# A nanobody against a nucleotidyltransferase domain from Aquificales

The starting design was a nanobody that lay across a largely helical face of its target, a polymerase beta nucleotidyltransferase domain-containing protein from Aquificales. All structures and binding outcomes described here were predicted by computer, not measured.

Target sequence: MISEELKSQIIEVISKHLEMDKCVVVLFGSEALGEATGRSDIDLGVDCVEPISDSVFLELERALNEEVNTLKKIDLVELSDLDEDFLLFALKGAIIWHVGRDYLRSWIKRKEPLKS

Starting design: QVQLQESGGGLVQPGGSLRLSCAASGFTSNTLLMSWVRQAPGEGREWVSYINLDGDFTYYADSVKGRFTIARDNVKNTLYLLMDSLKSDDTAVYYCARESVAALLLGYSDDLAVWGQGTQVTVSS

The two are predicted to dock like this:
């Protein structure tokens, strides 16, 4: 189980590299399902309104594993890179850690308008 | 397994008010937004309002802005739609829905959202 202090450290590191108002961060995998052991990886999914550049993604993953005070490996996944079956399976029990307001507005605008 | 049950619909005169309720049960950890959706006979679905689980983000369609208020009671796990100044155009079956993070990423609203059974609102003069 991930402590609120560890979660806060992770979110703080992410916020130094991404525009958080435009992104969503989720915890998935064994930590989200309550199946983690002391050796389990921390699986984080991220998606942003604008794609994350390769250089920013690599630096963020490095920063998460070097600057967060944990012995667990932090695996970062860009959610838009995942296929439908994996997303449906992996995100079934996911826990939303952060969601930006501009991310939500962008998503709402992408839905097809209905007749009034 | 998430289950949603709407209530509070009925027959009202134009200018009247109603409060719709949506009881949620089951686990919703991957829920991004809760929404109210309406569908009138022969028409498509209209998402009239959204709220996030914390309640600090709300969105209203232009057709209902200023007249409808979405609210959530976290203790009771209940979603509300307070409808004021009702018009005949508001006549529809109203559904609450859960919008998951997976639905957002895949662009599916109908197949990946969890829907309630609906409650009829009829505004007639």
């Amino acid at each position: 189980m991930i402590s609120e202090e560890l979660k806060s450290q992770i979110i703080e590191v992410i916020s130094k590299h991404l525009e958080m108002d435009k992104c969503v961060v989720v915890l998935f995998g064994s930590e989200a399902l309550g199946e983690a052991t002391g050796r389990s990886d921390i699986d984080l999914g991220v998606d942003c309104v604008e794609p994350i550049s390769d250089s920013v993604f690599l630096e963020l993953e490095r920063a998460l594993n070097e600057e967060v005070n944990t012995l667990k490996k932090i695996d970062l996944v860009e959610l838009s890179d995942l296929d439908e079956d994996f997303l449906l399976f992996a995100l079934k029990g996911a826990i939303i850690w952060h969601v930006g307001r501009d991310y939500l507005r962008s998503w709402i605008k992408r839905k097809e308008p209905l007749k009034s | 397994q998430v289950q949603l049950q709407e209530s509070g619909g009925g027959l009202v005169q134009p200018g009247g008010s109603l409060r719709l309720s949506c009881a949620a049960s089951g686990f919703t950890s991957n829920t991004l937004l809760m929404s109210w959706v309406r569908q009138a006979p022969g028409e498509g679905r209209e998402w009239v309002s959204y709220i996030n689980l914390d309640g600090d983000f709300t969105y209203y369609a232009d057709s209902v802005k200023g007249r409808f208020t979405i609210a959530r009671d976290n203790v009771k796990n209940t979603l509300y739609l307070l409808m004021d100044s009702l018009k005949s155009d508001d006549t529809a079956v109203y559904y609450c829905a859960r919008e998951s993070v997976a639905a957002l990423l895949l662009g599916y609203s109908d197949d990946l959202a969890v829907w309630g059974q609906g409650t009829q609102v009829t505004v007639s003069s």

Residues are numbered sequentially along each chain, not by an antibody scheme.

All three binding loops reached the target. In CDR1, Ser29 and Asn30 hydrogen-bonded to the target's backbone around Ala94, while Leu32 and Leu33 met hydrophobic side chains. CDR2 set aromatic rings against the target helix carrying Ile108. CDR3 stretched from the target's Trp107 to its Leu87, Leu88 and Leu91.

## The edges of CDR2 and CDR3

The first design was Y59K/Y108F/L112S. On the target, the binder's Tyr59 had touched Ile108, its Tyr108 had hydrogen-bonded to Glu84, and its Leu112 had rested on Leu88. The modelled interaction got weaker. Lys59 still reached Ile108, but Phe108 and Ser112 found no lasting partners. Losing the hydroxyl or the leucine contact may have mattered, though neither was tested alone.

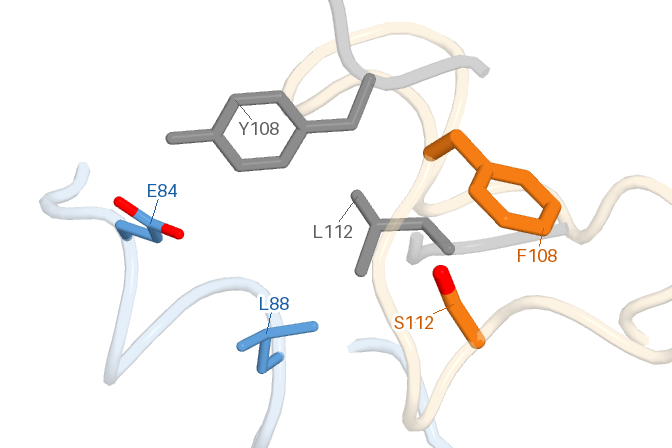
Y108F/L112S near the target's Glu84 and Leu88, with old side chains in gray, new ones in orange and target residues in blue. Throughout, dashed lines are the polar contacts of just the one model drawn; the discussion ignores those that don't recur across predictions.

Y50K/Y59V/A102F, also made from the starting design, replaced two tyrosines lying on the target's Ile108 and an alanine against its Leu91. The result was a weaker modelled interaction. Phe102 added contact with target Leu88, but Val59 only grazed Ile108, and Lys50 sat near target Lys111. Charge repulsion and poorer packing were both plausible costs.

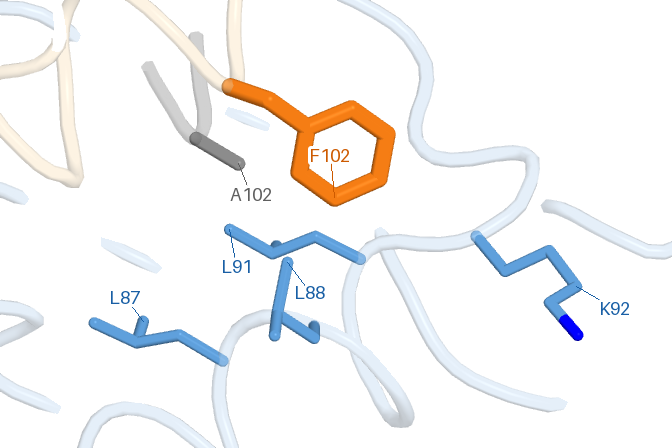
A102F beside the target's Leu87, Leu88, Leu91 and Lys92.

G107L put a side chain on a CDR3 glycine that had made no steady contact. The modelled interaction got stronger, and this became the best design so far. Leu107 leaned on the target's Arg110, and the binder's Leu32 reached target Trp107. The added nonpolar contact apparently outweighed the loss of several CDR1 hydrogen bonds.

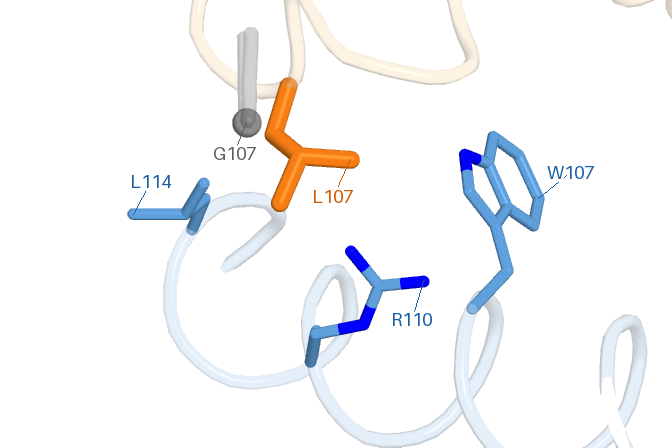
G107L with the target's Trp107, Arg110 and Leu114.

## CDR1 and CDR2 along the target's Trp107 helix

L32V shortened a leucine that touched the target's Ile96, Leu104 and Trp107. The modelled interaction was essentially unchanged, and leucine stayed. Val32 contacted target Ile96 and Val99, and some CDR1 hydrogen bonds returned, perhaps making up for its shorter reach.

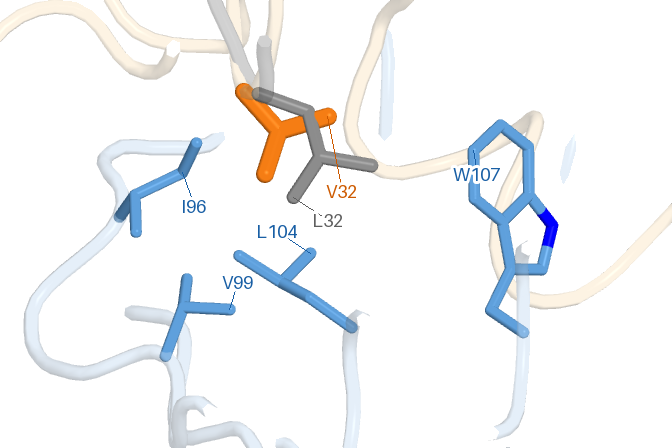
L32V among the target's Ile96, Val99, Leu104 and Trp107.

The binder's Tyr50 lay against target Ile108 and hydrogen-bonded to target Lys115. With Y50D, the modelled interaction weakened. Asp50 still touched Ile108 and formed a salt bridge with target Lys111, which suggested that a complementary charge could not stand in for the tyrosine.

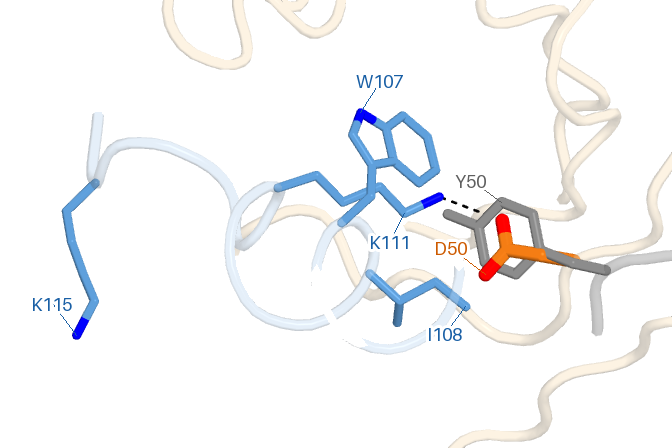
Y50D with the target's Trp107, Ile108, Lys111 and Lys115.

L33F/F57W/L106Y enlarged three binder residues. Leu33 had touched the target's Leu104, Trp107 and Ile108; Phe57 its Arg101, Leu104, Arg105 and Ile108; and Leu106 its Glu84 and Leu88. The modelled interaction became much weaker. Phe33 lost Ile108, Trp57 lost both arginines, and Tyr106 turned to target Arg110. The larger rings probably fitted poorly, but no single replacement could be blamed.

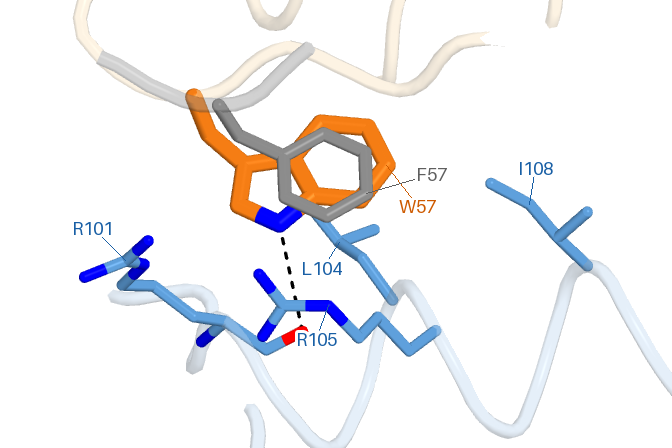
F57W against the target's Arg101, Leu104, Arg105 and Ile108.

Y50T placed a small polar residue where tyrosine had met the target's Ile108 and Lys115. This greatly weakened the modelled interaction. The nanobody could no longer be placed reliably, so there were no trustworthy contacts to explain the loss.

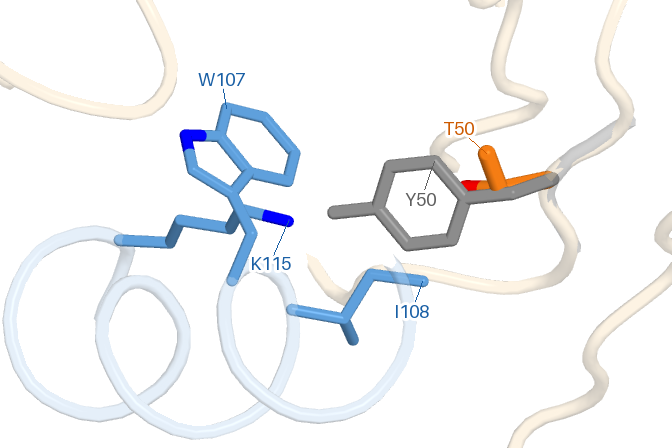
Y50T, laid onto the earlier design's pose, with the target's Trp107, Ile108 and Lys115.

L33H replaced the leucine nestled against the target's Leu104, Trp107 and Ile108. The modelled interaction got much weaker, and the binding position became uncertain. A polar imidazole presumably suited this hydrophobic patch badly, although its shape may also have mattered.

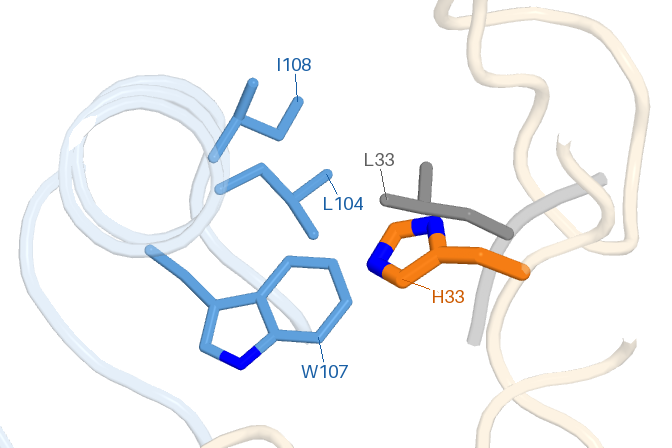
L33H near the target's Leu104, Trp107 and Ile108.

## The hydrophobic surface from the target's Leu88 to Ile108

A102I enlarged a CDR3 alanine that only brushed the target's Leu91. The modelled interaction held about level, and the replacement was not kept. Ile102 packed against target Leu88 and Leu91, and the contacts did not explain why this brought no gain.

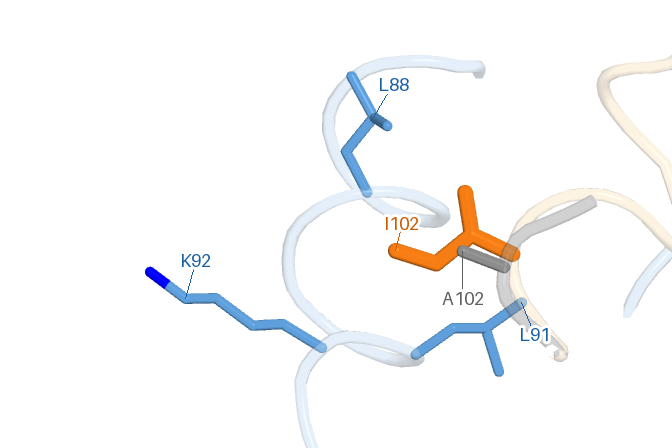
A102I beside the target's Leu88, Leu91 and Lys92.

In L32T, threonine replaced the leucine touching the target's Ile96, Leu104 and Trp107. A far weaker modelled interaction followed, and Thr32 kept only Ile96. Because valine is nearly the same shape and had been tolerated, the likely problem was a hydroxyl in nonpolar surroundings.

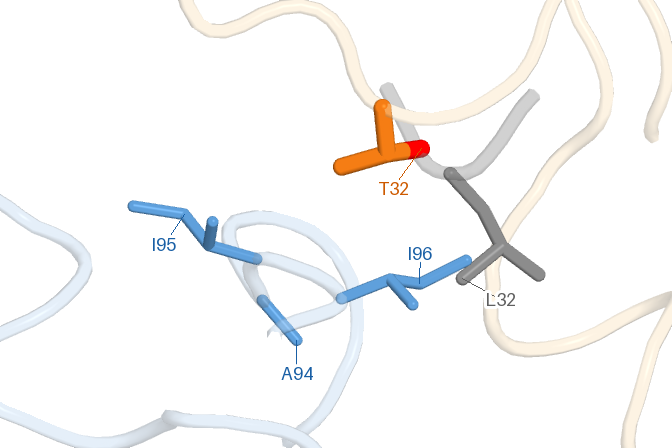
L32T, with the old binder laid onto the new pose, near the target's Ala94, Ile95 and Ile96.

F57H exchanged the ring lying among the target's Arg101, Leu104, Arg105 and Ile108. The modelled interaction weakened sharply. His57 merely grazed target Val99, and the binder's Tyr59 lost Ile108. This site seemed to need phenylalanine's combination of size and hydrophobicity.

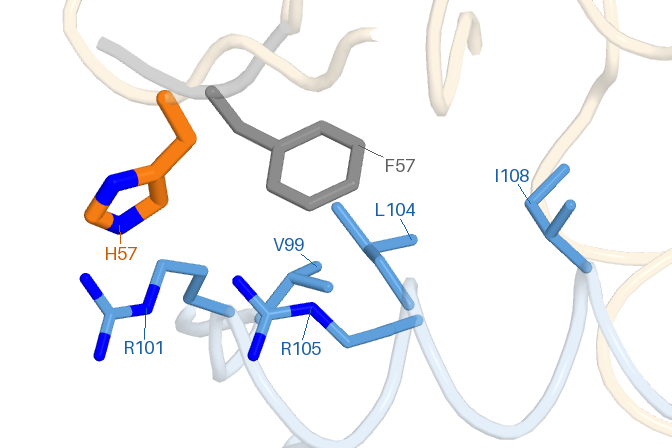
F57H with the target's Val99, Arg101, Leu104, Arg105 and Ile108.

The next design was D56S/V101I/L107G. The binder's Asp56 had no steady partner at this stage, its Val101 touched target Ile96, and its Leu107 touched target Arg110. The modelled interaction got weaker. Ser56 made a backbone hydrogen bond to target Arg101 and Ile101 added target Val26, but Gly107 lost Arg110. Undoing the earlier gain probably contributed, while the effects of the other replacements remained unresolved.

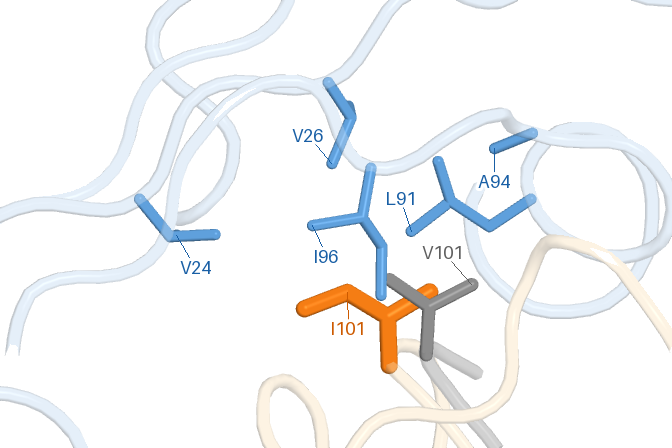
V101I among the target's Val24, Val26, Leu91, Ala94 and Ile96.

N30I/L33I/L106M replaced an asparagine hydrogen-bonded to the target's Lys92 backbone, a leucine on its Leu104, Trp107 and Ile108, and another on its Glu84 and Leu88. The modelled interaction was far weaker, and no dependable arrangement emerged. Isoleucine lacks asparagine's amide and branches differently from leucine, but the cause could not be isolated.

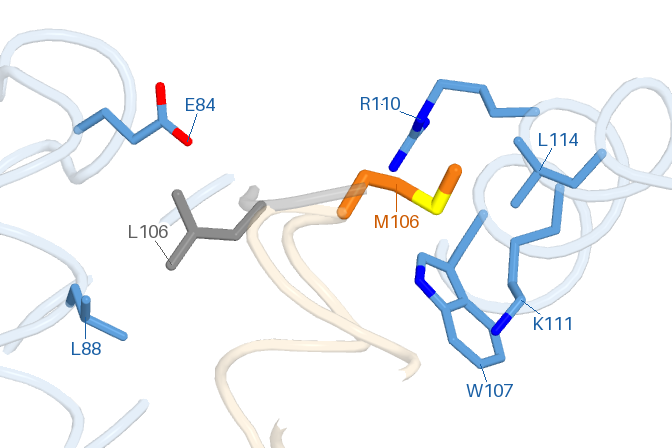
L106M with target residues including Glu84, Leu88, Trp107 and Arg110.

Y50R introduced a long, positive side chain where tyrosine had contacted the target's Ile108 and Lys115. It weakened the modelled interaction. Arg50 kept Ile108 but not the hydrogen bond, and the binder's Leu33 and Glu99 both lost target Trp107. Since acidic, basic and small polar replacements had all fared worse, the missing tyrosine was a likelier explanation than charge alone.

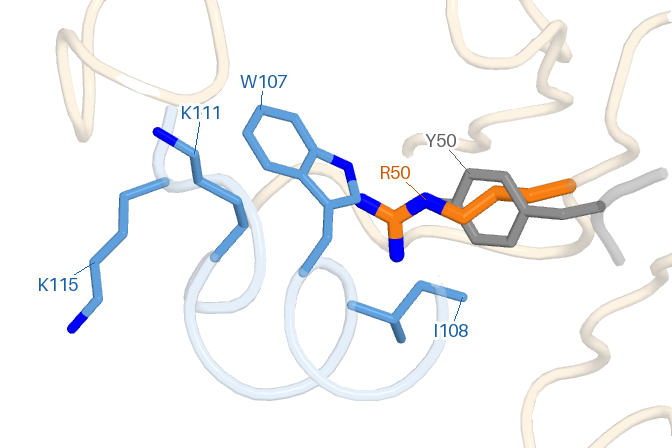
Y50R with the target's Trp107, Ile108, Lys111 and Lys115.

## The middle of CDR3

L105F changed a binder leucine seated against the target's Asp47, Leu79 and Leu87. The modelled interaction strengthened, and L105F joined G107L in the best design so far. Phe105 kept those partners and added target Leu91, while CDR1 regained hydrogen bonds to the target's backbone. The ring probably filled this space more completely.

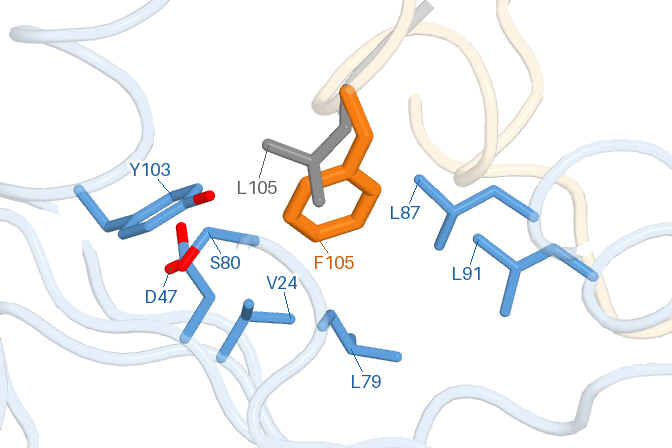
L105F among target residues including Asp47, Leu79, Leu87 and Leu91.

L104W enlarged the binder's Leu104, which touched the target's Val24, Tyr103 and Trp107. Against the new best design, the modelled interaction got weaker. Trp104 kept Trp107 but traded the other partners for target Arg110, suggesting that the indole was too large for the leucine's place.

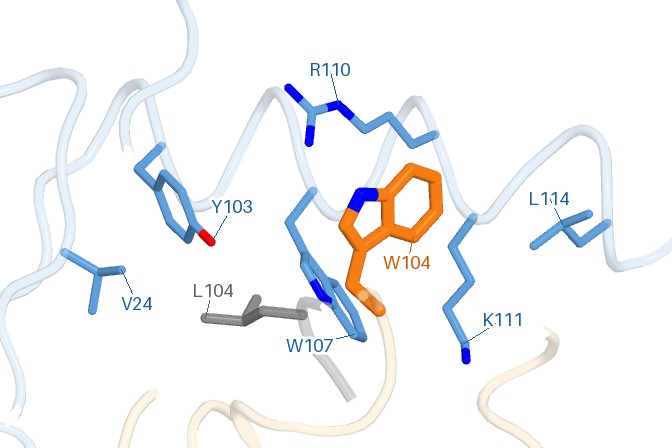
L104W with target residues including Val24, Tyr103, Trp107 and Arg110.

E99L/A102P/L106G replaced a glutamate salt-bridged to the target's Lys111, an alanine on its Leu91, and a leucine on its Glu84 and Leu88. The modelled interaction grew stronger, and all three were carried forward. Leu99 packed against target Trp107, Pro102 met target Leu88 and Leu91, and Gly106 had no lasting contact. Proline restricts a backbone and glycine frees it, so a reshaped loop may have helped alongside the new packing. The credit belonged to the set as a whole.

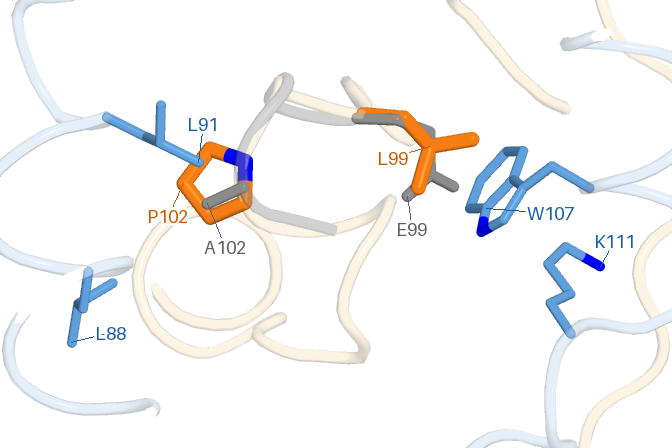
E99L/A102P with the target's Leu88, Leu91, Trp107 and Lys111.

## The rim of CDR1

T31S removed a methyl group from a threonine that scarcely reached the target's Ile96. The modelled interaction came out weaker. Ser31 grazed Ile96 just as lightly, so local contacts did not explain the result. Farther away, the binder's Pro102 lost target Leu88 and its Ala103 stopped packing against target Trp107.

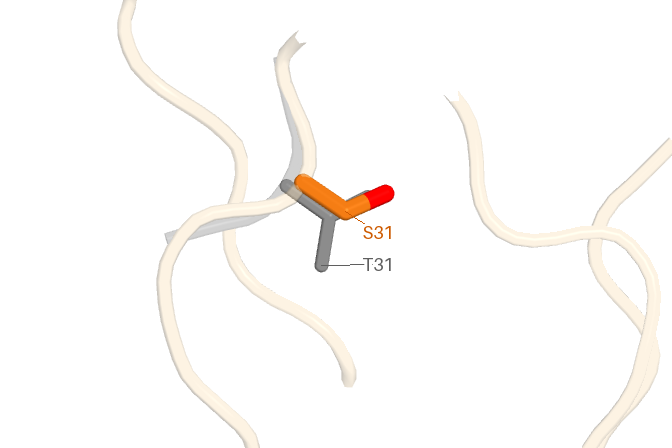
T31S, with no target residue close enough to be drawn.

## The whole interface

The best design overall carried E99L/A102P/L105F/L106G/G107L, all in CDR3. Its modelled interaction was much stronger than that of the starting design, and its interface was predicted with confidence. The binder's Leu107 now lay against the target's Glu84, Leu87 and Leu88, the patch originally covered by the binder's Leu106. Framework residues Arg45, Trp47 and Trp115 gathered around target Leu114.

Final design: QVQLQESGGGLVQPGGSLRLSCAASGFTSNTLLMSWVRQAPGEGREWVSYINLDGDFTYYADSVKGRFTIARDNVKNTLYLLMDSLKSDDTAVYYCARLSVPALFGLYSDDLAVWGQGTQVTVSS

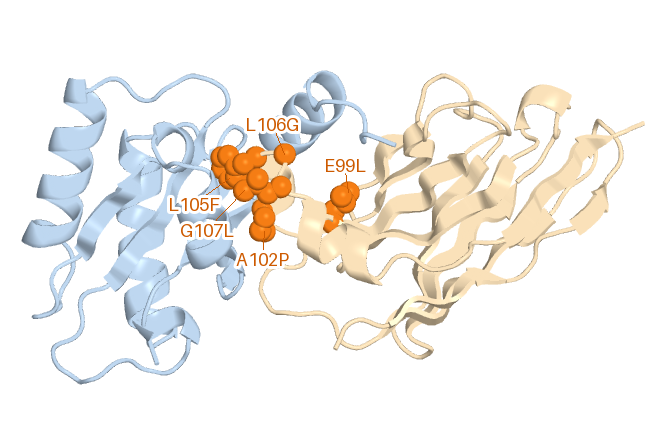
The final complex, with the target in pale blue, the binder in pale orange and side chains that differ from the start as orange spheres.

Against this target, the predictions favored well-fitted hydrophobic side chains. In the binder's CDR1, that meant leucine or valine at 32 and leucine at 33, with Ser29 and Asn30 available to hydrogen-bond to the target's backbone. In CDR2, it meant keeping Tyr50 and Phe57 against the helix bearing target Ile108. In CDR3, they favored leucine at 104, phenylalanine at 105 and leucine at 107, together with Leu99, Pro102 and Gly106 as a group.

The predictions disfavored polar side chains at binder positions 32, 33 and 57, charged or small substitutes for Tyr50, serine at 31 and tryptophan at 104. Neither a new salt bridge nor extra bulk was enough in itself to ensure stronger predicted binding.